# Minibinder design against a Streptomyces lactococcin 972 family bacteriocin

The binder covers a surface made of several β-strands and neighbouring loops, where tyrosines and a phenylalanine lie among charged side chains. The target is a lactococcin 972 family bacteriocin from Streptomyces, and the 84-residue minibinder meets it mainly through its first helix and third strand.

Target sequence: MKRTAALVTATAVLTLGTGLTTPAFASTAAITTVRYGSTEAQLDNNPGNGAASWIWVWNPVKPAAVDYEDYNGNVHRLYVDAGHAATTQPPVDIWRIRACQYETNGIGYYFCGNWS

Starting binder: DEVEEVEVENMSPYFSKEEAKRALIEANRQALRESPGAARARAWLVSTEDGDDGYYAHYELDALDADGNVIGEYPIFLFRRRPQ

The two are predicted to dock like this:
């Protein structure tokens, strides 16, 4: 197995968001982190690369996914293999995410925790 | 295994009725563990997808208390991996 976790350095995510403040009523978006089982997922609506939003999902031991919902009510999903991280950059802002984990007993299924 | 009732409404064309029921029974048990007080569950098919890595069927599953109130809502995504 030569797969490695994608580089995710969200360790100072709240502080990075605050470094780009604008006057008075602007606030920097915090990175939203959710967990279910061994799955961890993150949402950033103000990534530093110019994208509208950024989604990340990781699970060290099981296949996993993150659901993310835009402000129009559309739900999308990003899948990741066990031991890996995955990212996507939706062209719209995302208002909530949830982490999902693959479970197996016969045919498998993904089971999700609560929305953020 | 058979003590809890799962109502399955819309069946996916990608899974047999028996396969889907078995997987949804297991997903129901998981949902009941996550929803204290639930007495039963029901599920219905929302959509299907033929994805790159396999076939998906998206069910919505409601966990219900003894009075029939929804006390938990769970998206369940059945998955059959495509042979490599």

All structures and binding effects here are computed rather than measured, reflecting how a structure prediction model judges the interface. Each trial alters the best design so far, called the parent, and is compared with it.

Trial 1. Binder lysine 17 goes to glutamate and glutamine 30 to arginine, both in the first helix. Lys17 has no lasting target contact, while Gln30 hydrogen-bonds to target Tyr36, Glu103 and Tyr109 and rests against Phe111. Predicted affinity is lower. The variant cannot be placed reliably on the target, and the two changes cannot be separated.

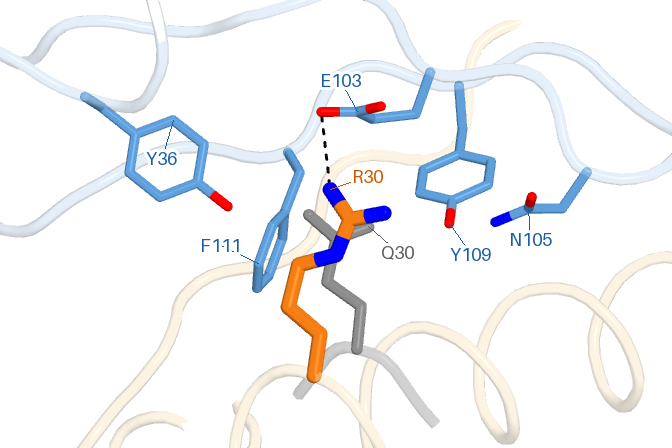
Glutamine 30 to arginine, with the old side chain gray, the new one orange, and target Tyr36, Glu103, Asn105, Tyr109 and Phe111 blue. Dashes in these pictures mark polar contacts in a single prediction; a bond that most other predictions lack is treated as absent in the text.

Trial 2. Serine 35 becomes threonine in a binder loop, and tyrosine 74 becomes asparagine in the third strand. Of the two old residues, only Tyr74 steadily touches the target, at Phe111. The pair lowers predicted affinity and leaves the binding position uncertain. Losing a ring-to-ring contact is a plausible cause.

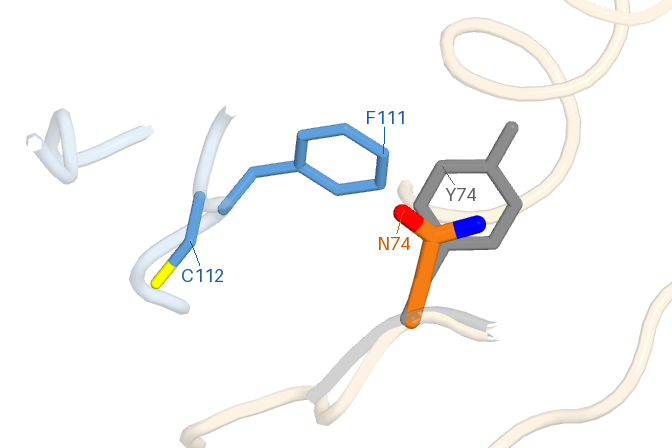
Tyrosine 74 to asparagine near target Phe111 and Cys112, with the variant laid onto the parent's pose.

Trial 3. Glutamine 30 to arginine is paired with leucine 61 to isoleucine in the binder's second strand. Gln30 holds its three hydrogen-bond partners, and Leu61 makes no regular target contact. Predicted affinity comes out lower. Without a dependable model of the complex, there are no new contacts to interpret.

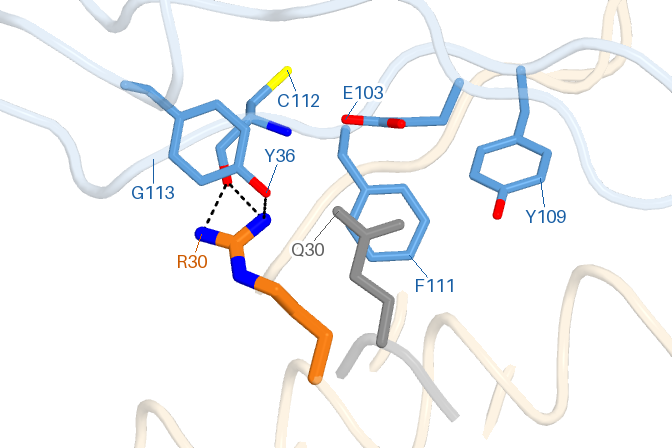
Glutamine 30 to arginine among target Tyr36, Glu103, Tyr109, Phe111, Cys112 and Gly113.

Trial 4. The only change is binder glutamine 30 to lysine, replacing the amide that links target Tyr36, Glu103 and Tyr109. The result is lower predicted affinity, again without a settled pose. Lysine can donate hydrogen bonds but cannot accept them, so it may fail to reproduce that network.

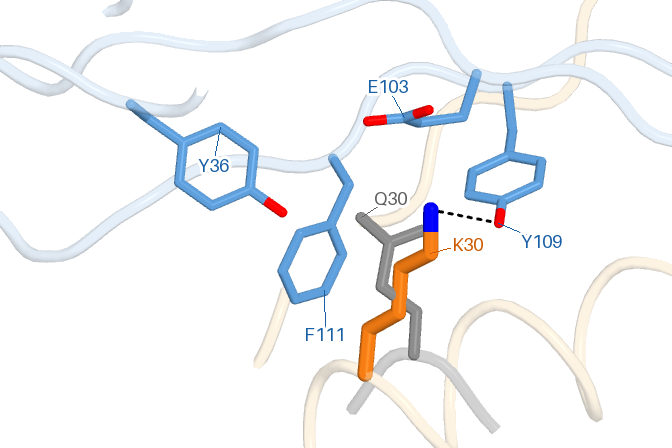
Glutamine 30 to lysine beside target Tyr36, Glu103, Tyr109 and Phe111.

Trial 5. Binder asparagine 28 changes to glutamine and proline 75 to alanine. Asn28, in the helix, has no steady partner on the target, whereas Pro75, in the third strand, lies against target Arg98 and Cys112. Predicted affinity is much higher, and this design becomes the parent. Ala75 forms a backbone hydrogen bond with Cys112, while Gln28 remains out of contact. Proline lacks a backbone NH, so removing it probably extends the pairing between binder and target strands, though neither change is tested alone. Helix contacts also shift: binder Glu19 reaches target Ile107, Ala27 moves from target Tyr109 to Phe111, and Gln30 lets go of target Glu103.

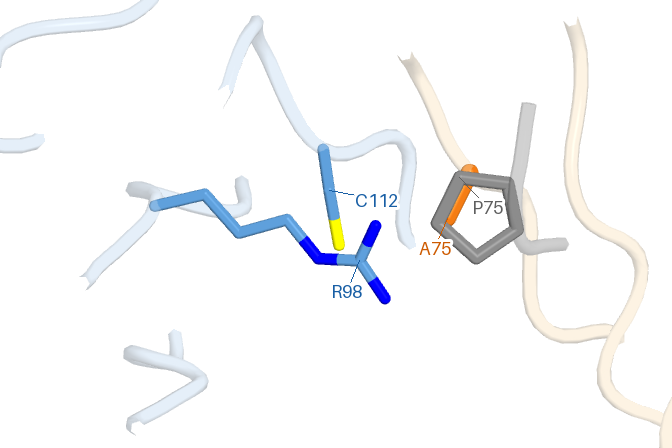
Proline 75 to alanine next to target Arg98 and Cys112.

Trial 6. Glutamine 30 to arginine comes with tyrosine 74 to asparagine. In this parent, Gln30 bonds to target Tyr36 and touches Phe111, and Tyr74 covers target Phe111, Gly113 and Asn114. Predicted affinity is far lower. No trustworthy pose emerges, but loss of the broad tyrosine contact may contribute.

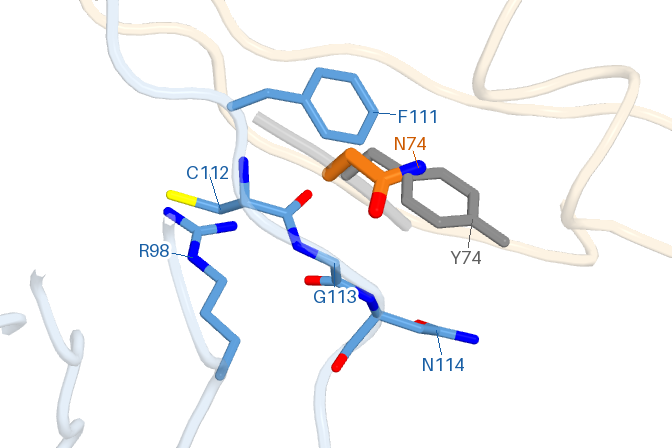
Tyrosine 74 to asparagine near target Arg98, Phe111, Cys112, Gly113 and Asn114, with the variant superimposed on the parent's pose.

Trial 7. Binder glutamine 30 goes to arginine and isoleucine 71 to valine. Gln30 contacts target Tyr36 and Phe111, while Ile71, in the third strand, grazes target Asn114. Together they give lower predicted affinity. Arg30 keeps both contacts and adds a salt bridge to target Glu103, and binder Glu34 gains a hydrogen bond to Tyr36. Val71 still grazes Asn114, but binder Tyr74 no longer leans on it. These mostly favorable contacts do not readily explain the drop.

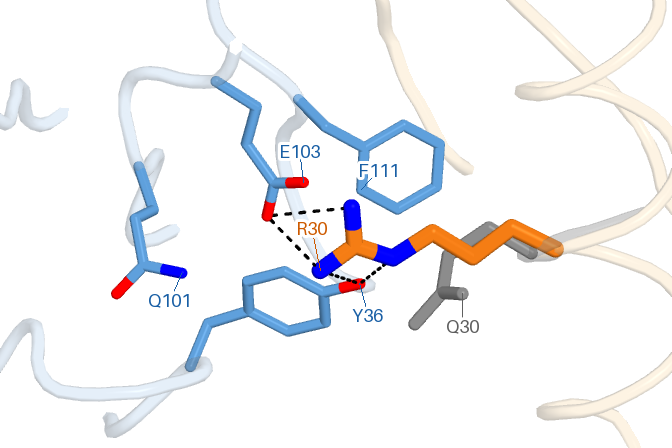
Glutamine 30 to arginine with target Tyr36, Gln101, Glu103 and Phe111.

Trial 8. Glycine 51 becomes arginine in the binder's first strand, and leucine 61 becomes isoleucine in its second. Gly51 has no consistent contact, and Leu61 only brushes target Phe111. Predicted affinity is higher, so both changes are kept. Arg51 just reaches target Tyr79, and Ile61 brushes Phe111 as before. Both new residues suit a strand better than those they replace, so the benefit may lie in the binder's own fold.

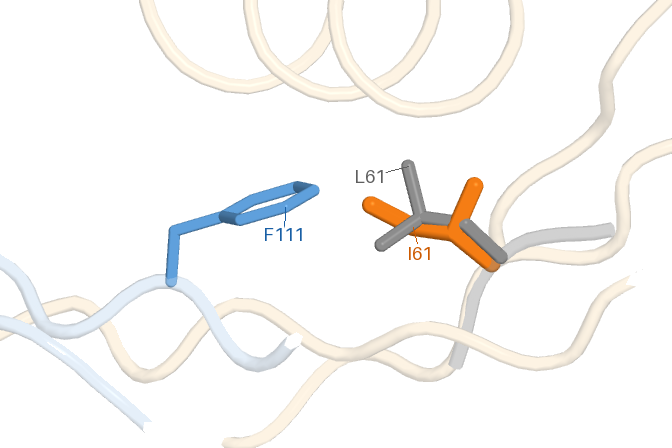
Leucine 61 to isoleucine near target Phe111.

Trial 9. The changes are glutamine 30 to glutamate and tyrosine 56 to alanine. Gln30 meets target Tyr36 and Phe111, and Tyr56, in the second strand, sits against target Tyr79. The variant has much lower predicted affinity. Glu30 retains the Tyr36 hydrogen bond and the Phe111 contact, but Ala56 loses touch with the target. The missing ring, a negative charge near target Glu103, or both could be responsible.

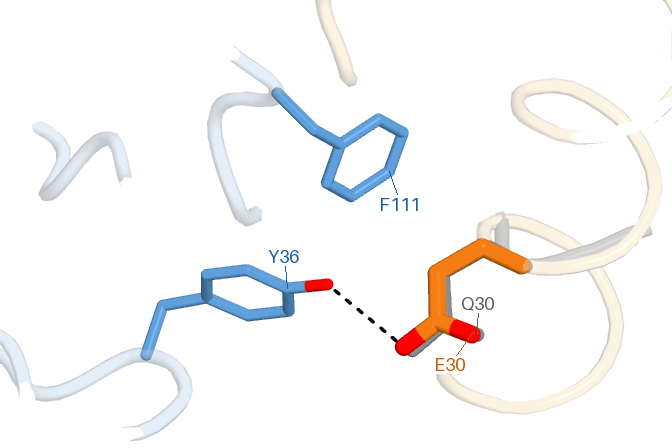
Glutamine 30 to glutamate beside target Tyr36 and Phe111.

Trial 10. Binder glutamate 26 changes to aspartate and isoleucine 76 to leucine. Glu26 lightly touches target Asn105 from the helix, and Ile76 presses on target Tyr109 from the third strand. Predicted affinity falls a long way. Asp26 hydrogen-bonds to Asn105 and Leu76 still meets Tyr109, so the contacts offer no explanation. Aspartate is less suited to helices than glutamate, and leucine less suited to strands than isoleucine, which could matter.

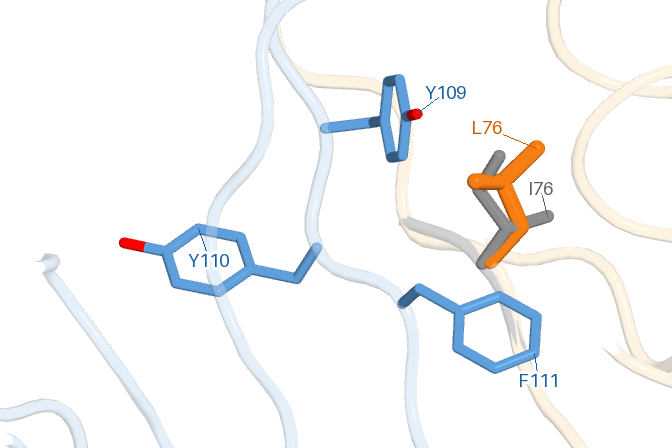
Isoleucine 76 to leucine with target Tyr109, Tyr110 and Phe111.

Trial 11. Binder glutamine 30, bonded to target Tyr36 and touching Phe111, changes to arginine by itself. This gives higher predicted affinity and a new parent. Arg30 keeps those contacts, lies against the Tyr36 ring and forms a salt bridge with target Glu103, while binder Glu34 also bonds to Tyr36. A long, positive side chain seems to suit this patch of rings beside an acid. The earlier arginine variants all had a second change and a different parent, so the benefit may depend on context.

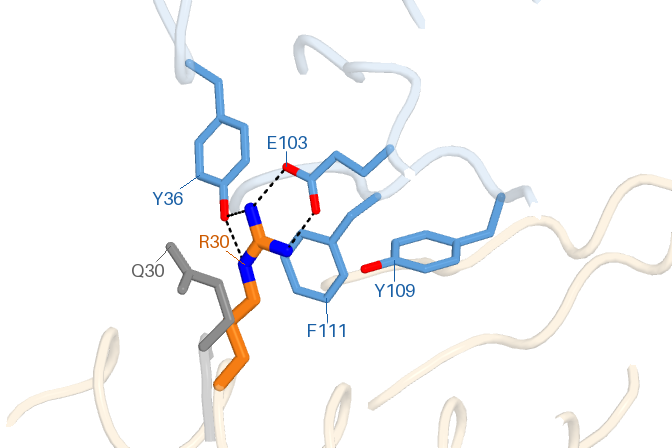
Glutamine 30 to arginine among target Tyr36, Glu103, Tyr109 and Phe111.

Trial 12. Binder tyrosine 74, which spans target Phe111, Gly113 and Asn114, goes to asparagine alone. Predicted affinity is much lower. Asn74 still touches Phe111 and bonds to the backbone of target Cys112, but no longer covers Gly113 or Asn114. Elsewhere, binder Arg51 gains a hydrogen bond to target Tyr79, while binder Tyr56 and Arg30 lose their packing against Tyr79 and Tyr36, respectively. The short amide probably cannot replace the surface the ring buries, which may also bear on trials 2 and 6.

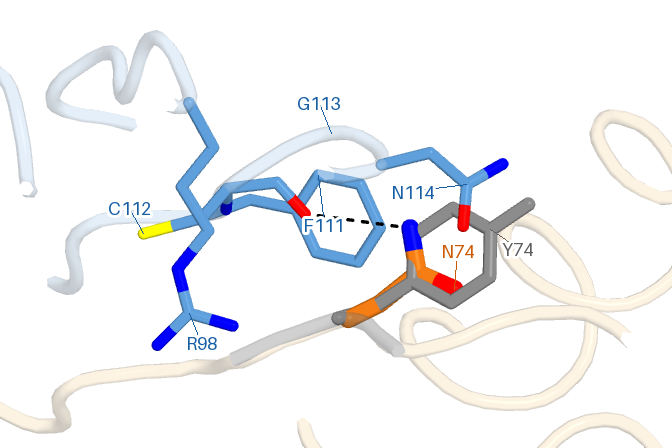
Tyrosine 74 to asparagine with target Arg98, Phe111, Cys112, Gly113 and Asn114.

Trial 13. Binder phenylalanine 77 becomes arginine. Its ring lies against target Arg77 and Cys112, and its backbone pairs with target Tyr110. The change sharply lowers predicted affinity. The new arginine keeps the backbone bond and adds a hydrogen bond to target Tyr79, but it leaves Cys112 and brings positive charge close to the target's Arg77. Repulsion where a ring once sat is the likely cost. Two helix contacts with target Tyr36 also disappear.

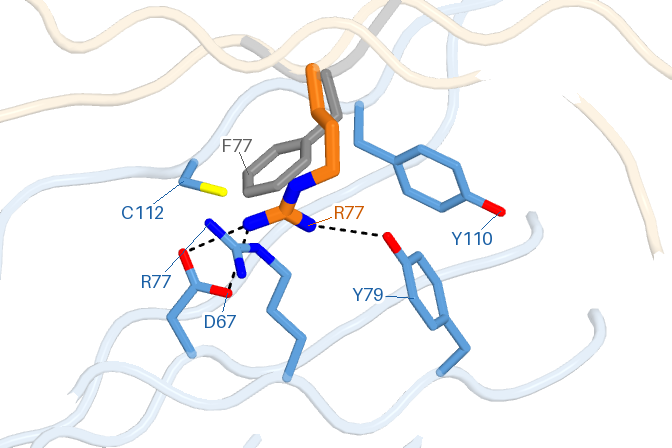
Binder phenylalanine 77 to arginine among target Asp67, Arg77, Tyr79, Tyr110 and Cys112.

Trial 14. Tyrosine 14 goes to asparagine in a binder loop, and arginine 80 to lysine in the third strand. Neither old residue has a steady target contact. Predicted affinity is higher, and both changes carry forward. The new residues also stay off the target, so the contacts leave this gain unexplained.

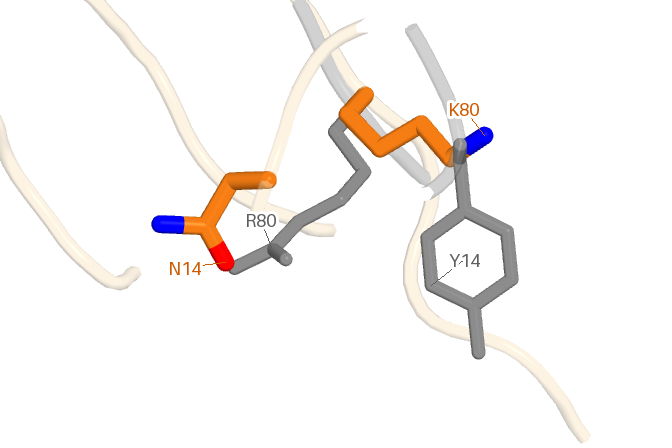
Tyrosine 14 to asparagine and arginine 80 to lysine, with the old binder laid onto the new pose and no target residue close enough to draw.

Trial 15. Binder arginine 30 changes to proline and arginine 51 to glutamate. Arg30 engages target Tyr36, Glu103 and Phe111, while Arg51 skims target Tyr79. Predicted affinity ends up far lower. Pro30 keeps only the Phe111 contact, and Glu51 has none. Binder Glu19, Arg22 and Glu34 lose contacts with target Gly106, Asn105 and Tyr36, respectively. Proline probably distorts the helix as well as removing the salt bridge, though Glu51 may share responsibility.

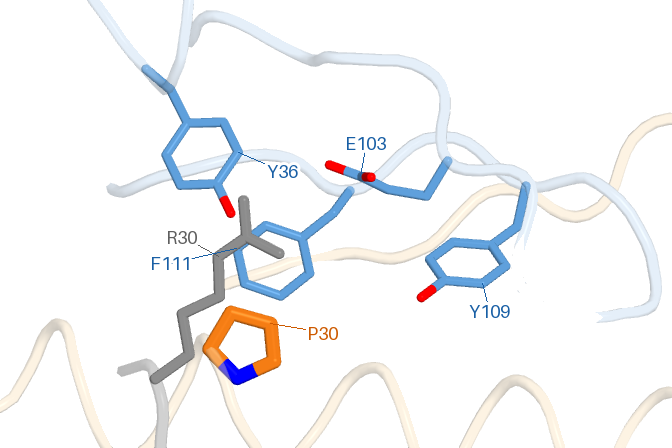
Arginine 30 to proline near target Tyr36, Glu103, Tyr109 and Phe111.

Trial 16. Binder tyrosine 56, resting on target Tyr79 and Tyr110, becomes tryptophan. With this change, predicted affinity is lower. Trp56 touches the same two residues, so the larger ring gains no partner and may fit less comfortably.

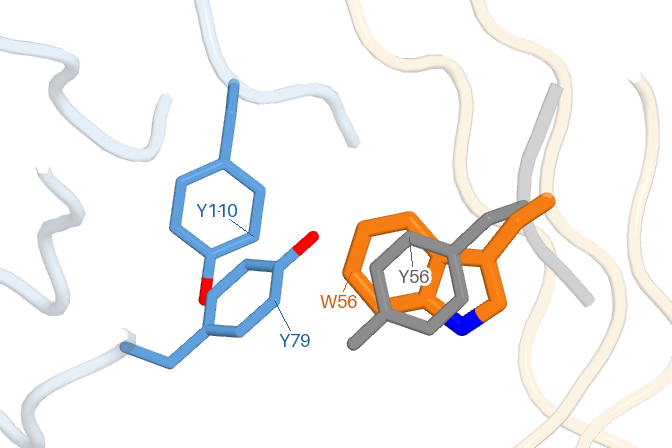
Tyrosine 56 to tryptophan beside target Tyr79 and Tyr110.

Trial 17. Binder arginine 51 goes to alanine and tyrosine 74 to arginine. Arg51 makes marginal contact with target Tyr79, and Tyr74 covers target Phe111, Gly113 and Asn114. Predicted affinity is essentially unchanged, and the parent stays. Ala51 is out of contact, while Arg74 keeps Phe111 and Gly113. Binder Ile76 also reaches Phe111, and binder Arg22 loses its bond to the backbone of target Asn105. Arginine's length and flat tip may stand in for the ring better than asparagine does.

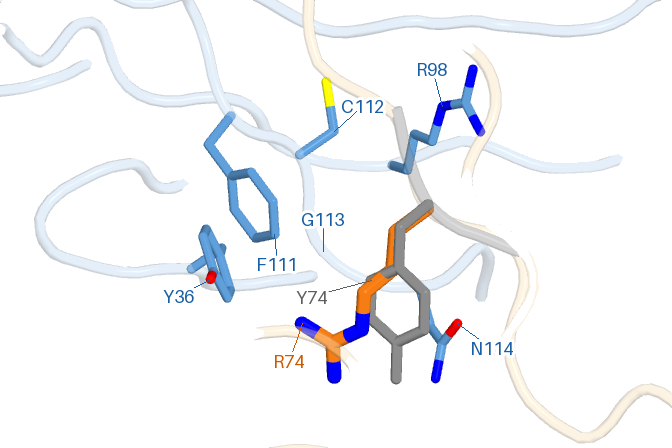
Tyrosine 74 to arginine with target Tyr36, Arg98, Phe111, Cys112, Gly113 and Asn114.

The best design is the one from trial 14, which carries the changes from trials 5, 8, 11 and 14. Its interface is modelled with confidence, and its predicted affinity is much higher than that of the start.

Final binder: DEVEEVEVENMSPNFSKEEAKRALIEAQRRALRESPGAARARAWLVSTEDRDDGYYAHYEIDALDADGNVIGEYAIFLFKRRPQ

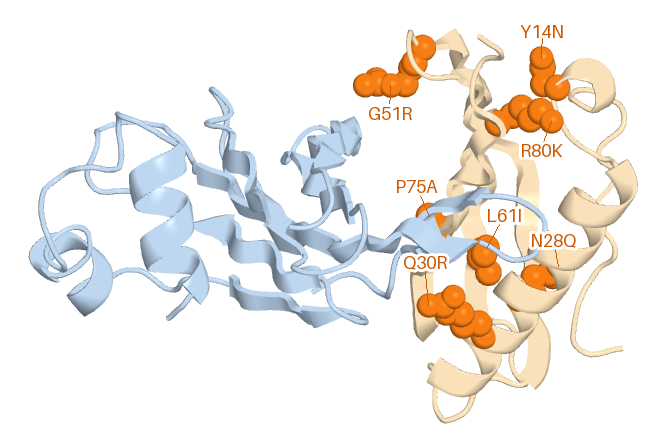
The final complex, with the target pale blue, the binder pale orange and side chains that differ from the start as orange spheres.

The predictions favor a binder that pairs a strand with the target's backbone. Binder positions 75, 77 and 79 bond to target Cys112, Tyr110 and Gly108, and position 75 appears to need a free backbone NH, as alanine provides. Along this strand, the favored side chains are a large one at 74, such as tyrosine or possibly arginine, isoleucine at 76, and phenylalanine at 77 against the target's Arg77. Tyrosine at binder position 56 suits target Tyr79 and Tyr110.

On the helix, once the strand pairing is extended, the predictions favor arginine at binder position 30 to join target Tyr36, Glu103 and Phe111, with Glu34 also bonding to Tyr36. Binder Phe15 and Glu19 cover target Ile107, and binder Glu60 and Glu73 form salt bridges with target Arg98 and Arg96, though none of these four is varied.

The clearest things to avoid are asparagine at binder position 74, positive charge at 77 and tryptophan at 56, along with lysine at 30 in the starting design. Proline or glutamate at 30, alanine at 56, aspartate at 26 and leucine at 76 are also suspect, but each is seen only alongside a second change.